Researcher: The target is a ferrous iron transporter FeoA-like domain-containing protein from the Asgard group, possibly a single domain of it: MKQLLLLIDIDENKIVLVKEISAGYKAQRFLADLGIHEGERIRVTKNDVGPVIVEVKGTRVAIGRGLAIKVKVLLEE

The starting binder is a nanobody: QVQLVESGGGLVRTGGSLRLSCAASGSIFSDYAFKWYRQAPGLQREWIATIISPDDIRYASSVEGRFTGSRENEETVYLYLNNLEPEDTAVYYCEVLDLSTDETYWGQGTQVTVSS

Here is the predicted structure of the unmutated complex.
């Protein structure tokens, strides 16, 4: 079985499928309100030393690194 | 404030091995996650491994099977580099994420050079 990756580890311009969010209810709700939930595809647009910037449904969202390490994803080219 | 020390780099021949270490100091009660990166001259920084716990370690596909991470304790991790090739030549960096504060810290890096 292929190991899930963490959103914090994904290179720029990659598309990932969100598989699991290992965070508490408030963090999951925060992400869901931004369109980030299990089954959603997102594109990483910036991932350097600061927040991970993703594009979801055409909107750019900044995700702090402490939350990004809790978002498990599959890489989709 | 967290201080990071990477060490263990050096010059090795193709096929050789090295052990890199990353030690975090400055806070006794922090819950840390560790990440390893490398950067070769003229290239973008490349993620190598993320060490959440002794039993939760993830690797980039480019190094899986050759590199092994381990966690000695709450403040120290290792990266074992095996079957090294010239393309593994880079400065290797450690990033520490303090999970209790969401703050991140970066080391100065340790040079790994693999000769033909």
């Amino acid at each position: 079985m292929k190991q899930l990756l963490l959103l914090i580890d994904i290179d720029e311009n990659k598309i990932v499928l969100v598989k699991e969010i290992s965070a508490g209810y408030k963090a999951q709700r925060f992400l869901a309100d931004l369109g980030i939930h299990e089954g959603e595809r997102i594109r990483v647009t910036k991932n350097d030393v600061g927040p991970v910037i993703v594009e979801v449904k055409g909107t750019r969202v900044a995700i702090g690194r402490g939350l990004a390490i809790k978002v498990k994803v599959l890489l989709e080219e | 404030q967290v201080q990071l020390v990477e060490s263990g780099g050096g010059l090795v021949r193709t096929g050789g091995s090295l052990r890199l270490s990353c030690a975090a100091s400055g806070s006794i009660f922090s819950d840390y996650a560790f990440k390893w990166y490398r950067q070769a001259p003229g290239l973008q920084r490349e993620w190598i491994a993320t060490i959440i716990s002794p039993d939760d370690i993830r690797y980039a596909s480019s190094v899986e099977g050759r590199f092994t991470g381990s966690r000695e304790n709450e403040e120290t991790v290792y990266l074992y580099l095996n079957n090294l090739e010239p393309e593994d030549t880079a400065v290797y960096y450690c990033e520490v994420l303090d999970l209790s504060t969401d703050e991140t810290y970066w080391g100065q890096g340790t040079q790994v050079t693999v000769s033909s």

How does it sit?

Modeller: Every structure and outcome here is computed by a prediction model, not measured. Numbering runs sequentially along each chain, with no antibody scheme.

The binder's CDR2 lies against target Gln3, Leu4, Leu6 and Ile69. Binder Lys35, Trp47 and Thr50 surround target Asp9, while binder Tyr37, Glu95 and Leu97 meet target Arg65. Framework Arg45 forms a salt bridge with target Asp48. Each trial is compared with the parent, the best design so far, which is replaced only when a variant improves on it.

Researcher: In the binder, Ile52 rests on target Leu6 and Ile69, and Leu97 on target Arg65 and Ile69. Is the Ile52Tyr + Leu97Thr variant a stronger binder?

Modeller: No, it's predicted to be weaker, and it finds no reliable placement. Tyrosine may crowd the patch around target Ile69, or threonine may cover too little of it, but the trial cannot separate them.

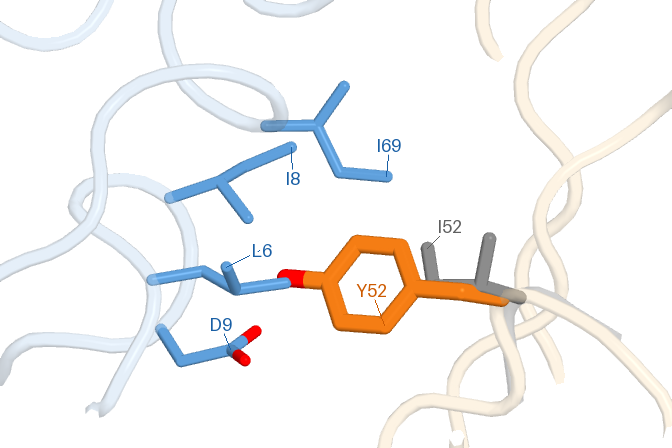
Ile52Tyr laid onto the parent's pose, with the old side chain gray, the new one orange, and target Leu6, Ile8, Asp9 and Ile69 blue. In every panel, a dashed line is a polar contact in that particular model; some don't hold up in repeat predictions, and the text doesn't count them.

Researcher: Binder Arg58 lies against target Gln3 and Leu6 and hydrogen-bonds to the Leu4 backbone, near the target's positive Lys72. Is Arg58Lys + Leu97Asn a weaker or stronger partner?

Modeller: Weaker, the prediction suggests, with no dependable pose to inspect. Lysine keeps the like charge and asparagine removes a hydrophobic side chain, so either could contribute.

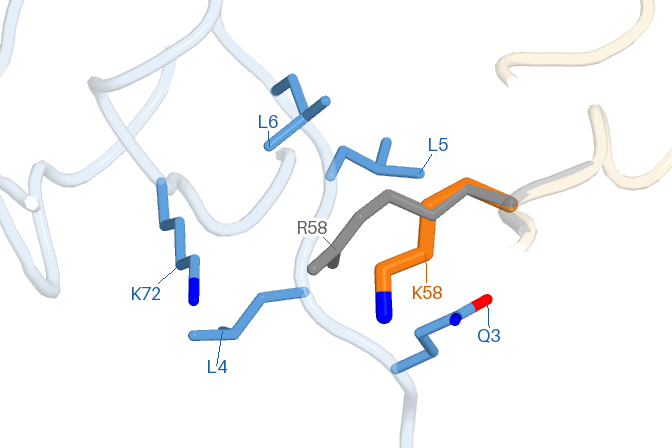
Arg58Lys laid onto the parent's pose, near target Gln3, Leu4, Leu6 and Lys72.

Researcher: In CDR3, Leu99 grazes target Ile69 and Ser100 makes no lasting contact. How would you rate Leu99Phe + Ser100Phe?

Modeller: Most likely harmful to predicted binding. The model cannot place this variant with confidence. Two aromatic rings may be too bulky for this edge of the interface.

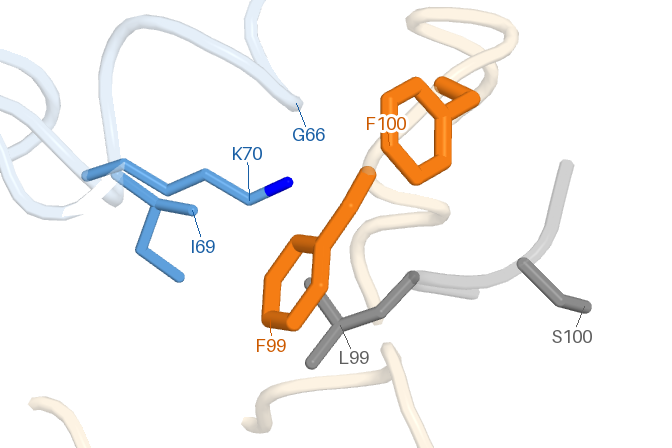
Leu99Phe + Ser100Phe laid onto the parent's pose, near target Gly66, Ile69 and Lys70.

Researcher: Ile57 in CDR2 hydrogen-bonds through its backbone to target Gln3. Is Ile57Pro a stronger binder?

Modeller: No, it's predicted to bind about as well. Proline, which lacks a backbone NH, only brushes Gln3, and binder Ile52 leaves target Leu6. A new salt bridge from binder Asp56 to target Lys72 may compensate. The starting design remains the parent.

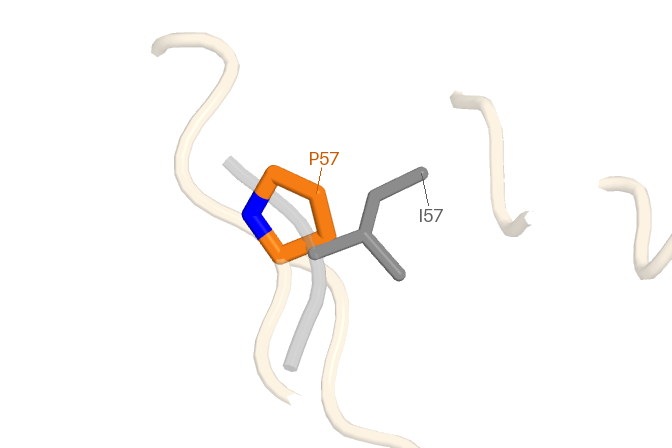
Ile57Pro, with no target residue close enough to be drawn.

Researcher: Arg58Tyr replaces the arginine touching target Gln3, Leu4 and Leu6. Is that a weaker or stronger partner?

Modeller: Far stronger, it appears from the model, and it becomes the parent. Tyrosine lies on target Leu5 and Leu6 and hydrogen-bonds to target Lys72, while the backbone of binder Tyr59 picks up target Gln3. The likely benefit is twofold: a ring covers two hydrophobic side chains, and repulsion from the lysine disappears.

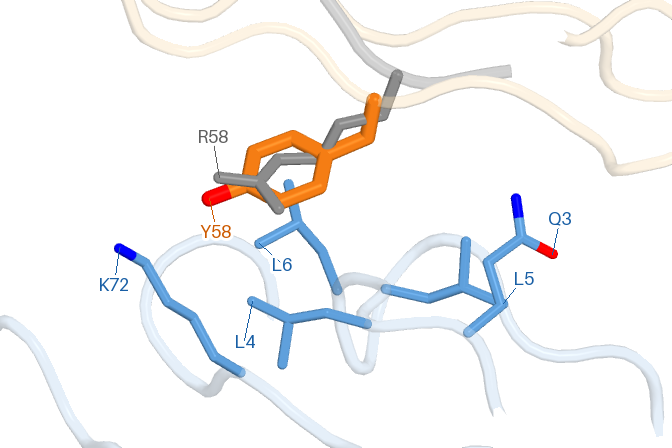
Arg58Tyr beside target Gln3, Leu5, Leu6 and Lys72.

Researcher: Binder Leu99 now lightly touches target Gly66 and Ile69. Rate Leu99Glu.

Modeller: Very harmful, by the prediction, and no convincing pose emerges. A carboxylate there may lose some surrounding water without gaining a charged partner.

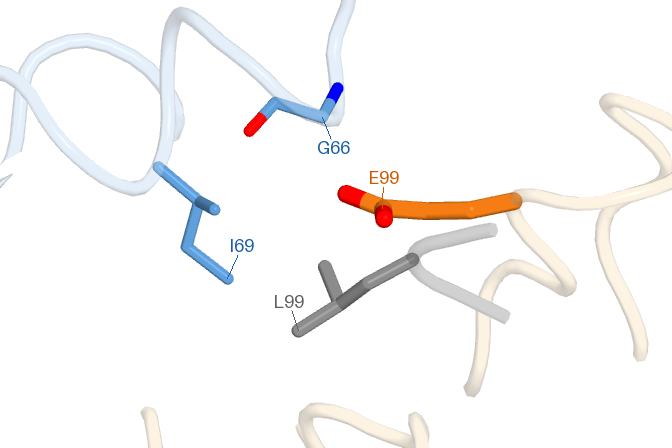
Leu99Glu laid onto the parent's pose, near target Gly66 and Ile69.

Researcher: Tyr58Ile replaces the binder's ring against target Leu5, Leu6 and Lys72. Is it a stronger binder?

Modeller: No, it's predicted to be far weaker, and its placement is uncertain. Being uncharged and hydrophobic is apparently not enough. Branched isoleucine lacks tyrosine's reach, flat face and hydroxyl.

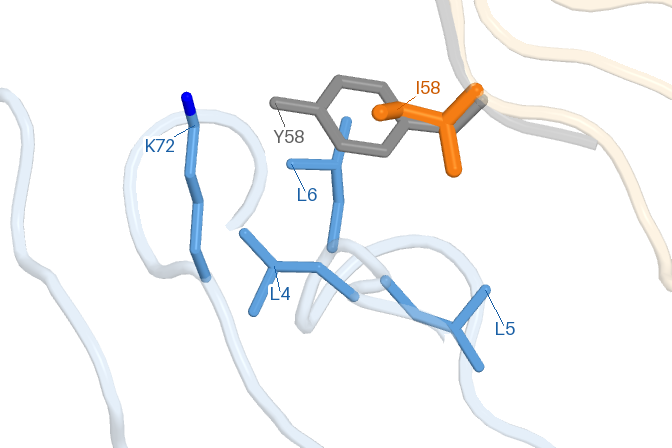
Tyr58Ile with target Leu4, Leu5, Leu6 and Lys72.

Researcher: Asp102 in CDR3 hydrogen-bonds to the backbone of target Gly66. Is Asp102His weaker or stronger?

Modeller: Weaker, as modelled. Histidine rests against Gly66 without that bond, and binder Leu97 loses contact with target Arg65. Gly66 lies near the start of a helix, where exposed backbone NH groups probably suit a small, negative acceptor.

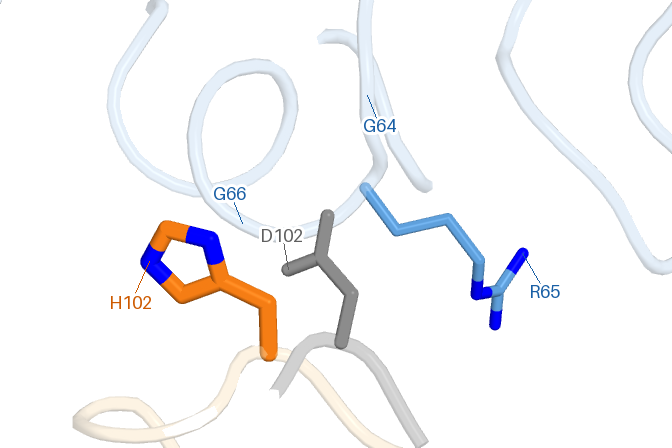
Asp102His beside target Gly64, Arg65 and Gly66.

Researcher: Thr50 in CDR2 touches target Leu6 and hydrogen-bonds to target Asp9. How does Thr50Asp rate?

Modeller: Harmful, the model suggests. Aspartate keeps the Leu6 contact but sets a negative charge beside Asp9, and binder Trp47 also loses its hydrogen bond to that residue. Replacing a donor with a like charge probably unsettles the whole cluster.

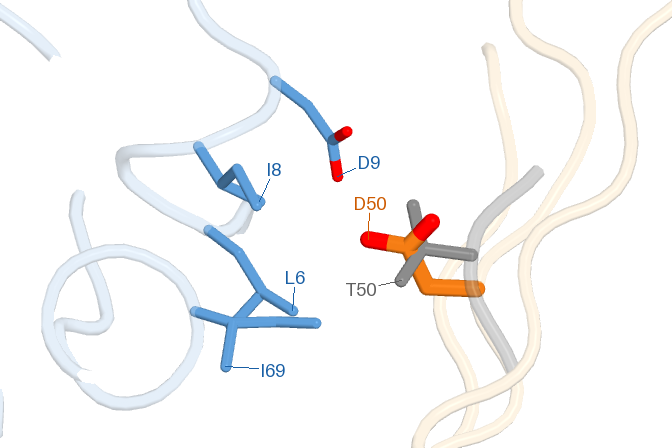
Thr50Asp among target Leu6, Ile8, Asp9 and Ile69.

Researcher: Return to binder Asp102 and its bond to the target's Gly66 backbone. Is Asp102Tyr a stronger binder?

Modeller: No, it's predicted to be weaker. Like histidine, tyrosine leans on Gly66 without the hydrogen bond, and binder Leu97 comes off target Arg65. A ring's extra surface seems a poor trade for that polar contact.

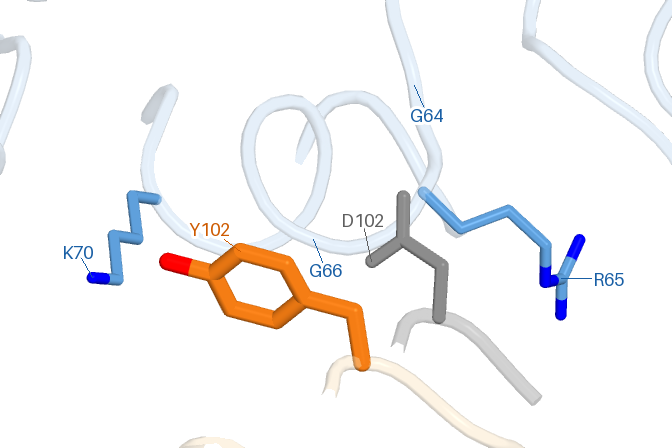
Asp102Tyr with target Gly64, Arg65, Gly66 and Lys70.

Researcher: Ile52Val + Tyr58Arg shortens the side chain on target Leu6 and Ile69, and replaces the ring on target Leu5 and Leu6. Weaker or stronger?

Modeller: Far weaker, in the prediction. Valine reaches only Ile69. Arginine resumes its original contacts, leaving Leu5 and bringing positive charge back beside target Lys72. Binder Asp102 gains a hydrogen bond to the target's Arg65 backbone. Given the earlier gain from Arg58Tyr, the reversal is the likelier cause.

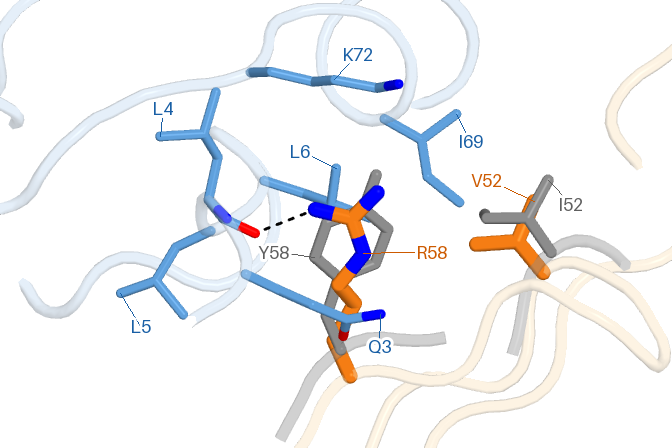
Ile52Val + Tyr58Arg with target Leu5, Leu6, Ile69 and Lys72.

Researcher: Binder Leu97 sits against target Arg65 and Ile69. Rate Leu97Asn alone.

Modeller: Most likely neutral for predicted binding, so it isn't kept. Asparagine touches target Ile8 and hydrogen-bonds to Arg65. Binder Leu99 gains contacts with target Arg65 and Gly66, and binder Ser61 with target Gln3. Those gains may offset the binder's losses: Glu95's salt bridge, Asp102's hydrogen bond, and Ile52's contact with target Leu6.

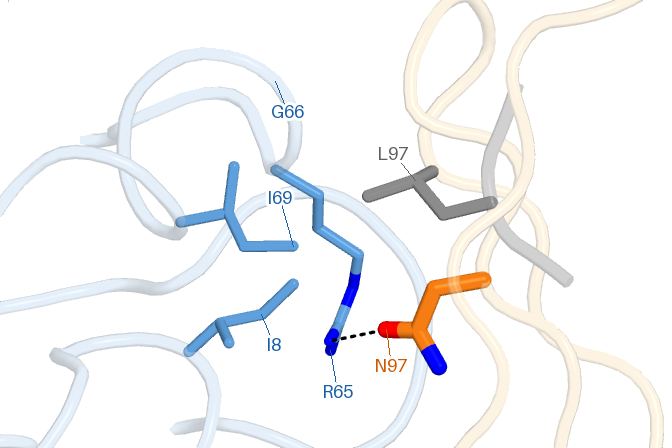
Leu97Asn among target Ile8, Arg65, Gly66 and Ile69.

Researcher: Ile52Tyr + Asp102Met changes both the residue on target Leu6 and Ile69 and the one bonded to target Gly66. Is it a stronger binder?

Modeller: No, it's computed to be far weaker, with no trustworthy pose. Tyrosine may be too large, and methionine cannot bond as a carboxylate does, but their shares are unknown.

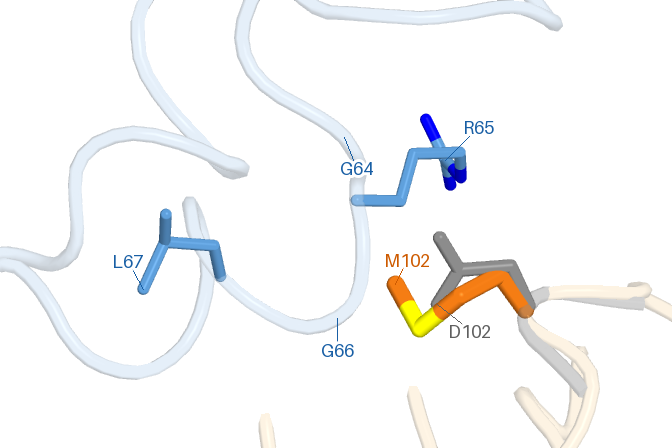
Asp102Met laid onto the parent's pose, near target Gly64, Arg65, Gly66 and Leu67.

Researcher: Binder Leu99 still just skims target Gly66 and Ile69. Is Leu99Thr a weaker or stronger partner?

Modeller: Stronger, the model indicates, so it joins Tyr58 in the parent. Threonine skims the same residues, and binder Thr104 gains a hydrogen bond to target Arg65. A smaller, uncharged side chain may let CDR3 settle better, though its own contacts don't explain the gain.

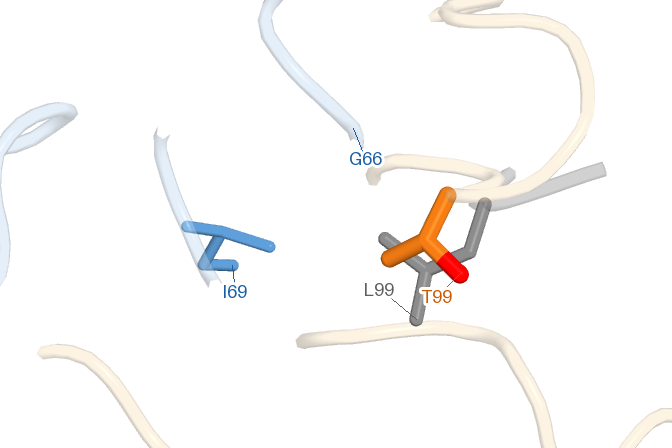
Leu99Thr beside target Gly66 and Ile69.

Researcher: Binder Lys35 forms a salt bridge with target Asp9 but sits near the target's positive Arg65. How would you rate Lys35Gly?

Modeller: Very harmful to predicted binding. Glycine holds no contact, and binder Thr104 loses its bond to Arg65. The salt bridge probably outweighs the repulsion, and glycine may also loosen the binder's backbone.

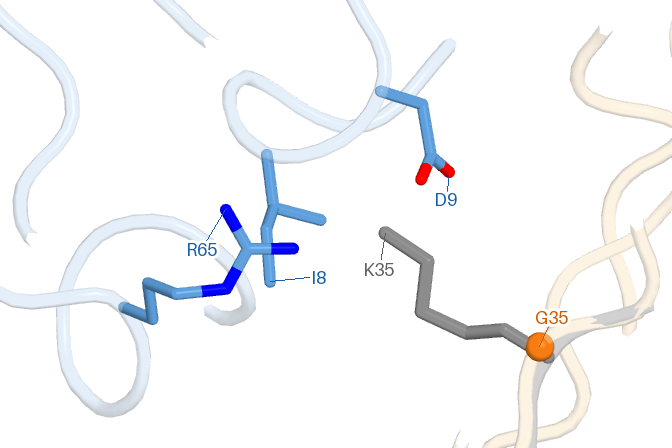
Lys35Gly with target Ile8, Asp9 and Arg65.

Researcher: Binder Ile52 spans target Leu6 and Ile69. Is Ile52Val alone a stronger binder?

Modeller: No, it's expected to bind about as well, and isoleucine stays. Valine keeps Ile69 and gives up Leu6, apparently at little cost. That supports blaming Tyr58Arg in the earlier pair.

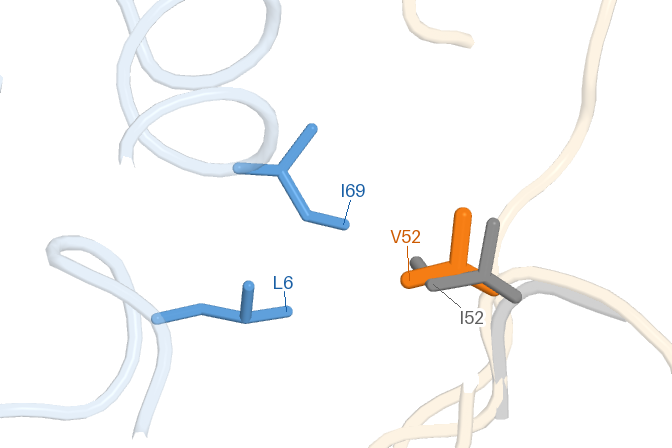
Ile52Val beside target Leu6 and Ile69.

Researcher: In this parent, binder Leu97 rests on target Arg65. Is Leu97Asn weaker or stronger here?

Modeller: Far weaker, as predicted now, with no settled pose. The same mutation is neutral when the binder has Leu99. Perhaps that leucine supplies compensating contacts that Thr99 cannot, so tolerance at one loop position depends on its neighbours.

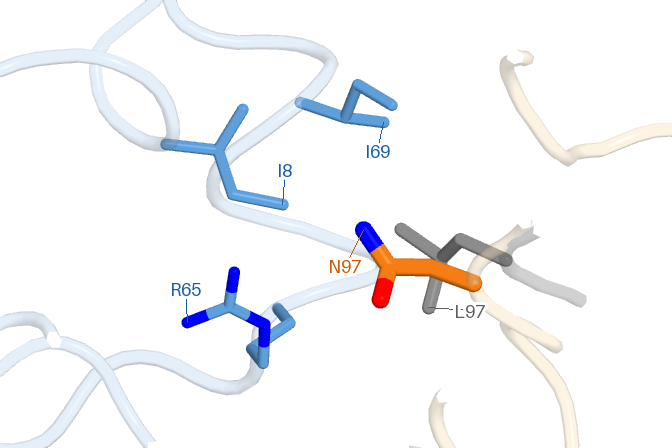
Leu97Asn with target Ile8, Arg65 and Ile69.

Researcher: Ser30 in CDR1 has no consistent target contact, and Thr104 in CDR3 hydrogen-bonds to target Arg65. Rate Ser30Asp + Thr104Ser.

Modeller: Beneficial, by the prediction, and both enter the parent. Asp30 makes no consistent contact either, and Ser104 only brushes Arg65. The contacts don't explain the improvement, and neither mutation can be credited alone.

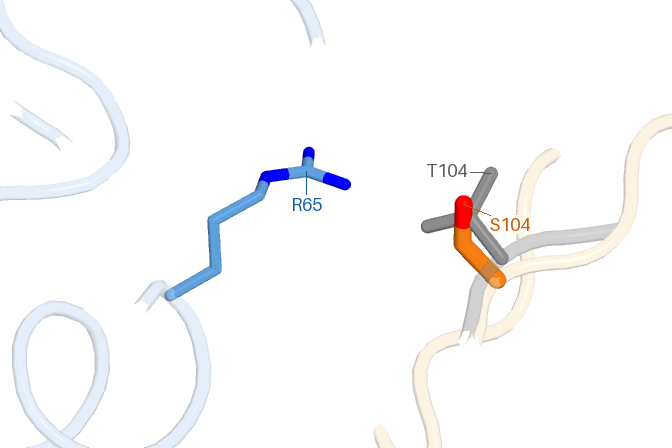
Thr104Ser beside target Arg65.

Researcher: Glu95 in CDR3 forms a salt bridge with target Arg65. Is Glu95Asp a stronger binder?

Modeller: No, it's predicted to be far weaker, so glutamate stays. The bridge survives, binder Leu97 gains target Ile69, and binder Ser104 bonds to Arg65. However, binder Thr99 and Asp102 lose their packing against target Ile69 and Gly64, respectively. Keeping the bridge with a shorter side chain may pull the loop out of position.

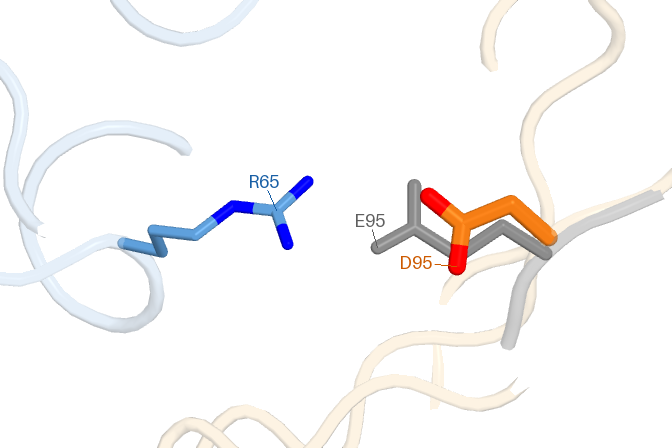
Glu95Asp beside target Arg65.

Researcher: Which design is best overall?

Modeller: The one carrying Ser30Asp + Arg58Tyr + Leu99Thr + Thr104Ser. It has a confidently modelled interface and is predicted to bind far better than the start: QVQLVESGGGLVRTGGSLRLSCAASGSIFDDYAFKWYRQAPGLQREWIATIISPDDIYYASSVEGRFTGSRENEETVYLYLNNLEPEDTAVYYCEVLDTSTDESYWGQGTQVTVSS

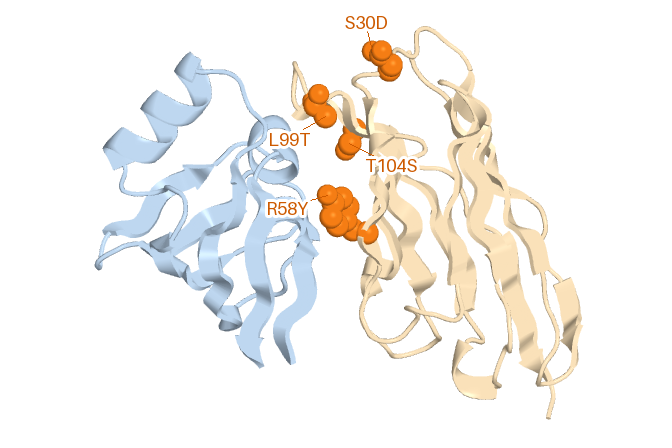
The whole final complex, with the target pale blue, the binder pale orange, and side chains that differ from the start as orange spheres.

Researcher: What does this target want from a binder?

Modeller: The predictions favor tyrosine at binder position 58, covering target Leu5 and Leu6, over arginine or isoleucine. Its hydrogen bond to target Lys72 is absent from the final model, so the ring may matter more. Nearby, binder position 52 accepts isoleucine or valine against target Ile69.

Around target Asp9, they favor a positive charge and hydrogen-bond donors, supplied by binder Lys35, Trp47 and Thr50. Along the target helix, they favor the full length of binder Glu95 for target Arg65, with binder Leu97 alongside. Binder Asp102 suits the target's Gly66 backbone, and small, uncharged binder Thr99 suits target Ile69. Binder Asp30 and Ser104 are supported only as a pair.

In the binder, the predictions argue against removing Lys35, shortening Glu95, placing acids at 50 or 99, putting rings at 102, and combining Asn97 with Thr99. Rings at 52, 99 and 100 also fare poorly, though they appear only in paired mutations.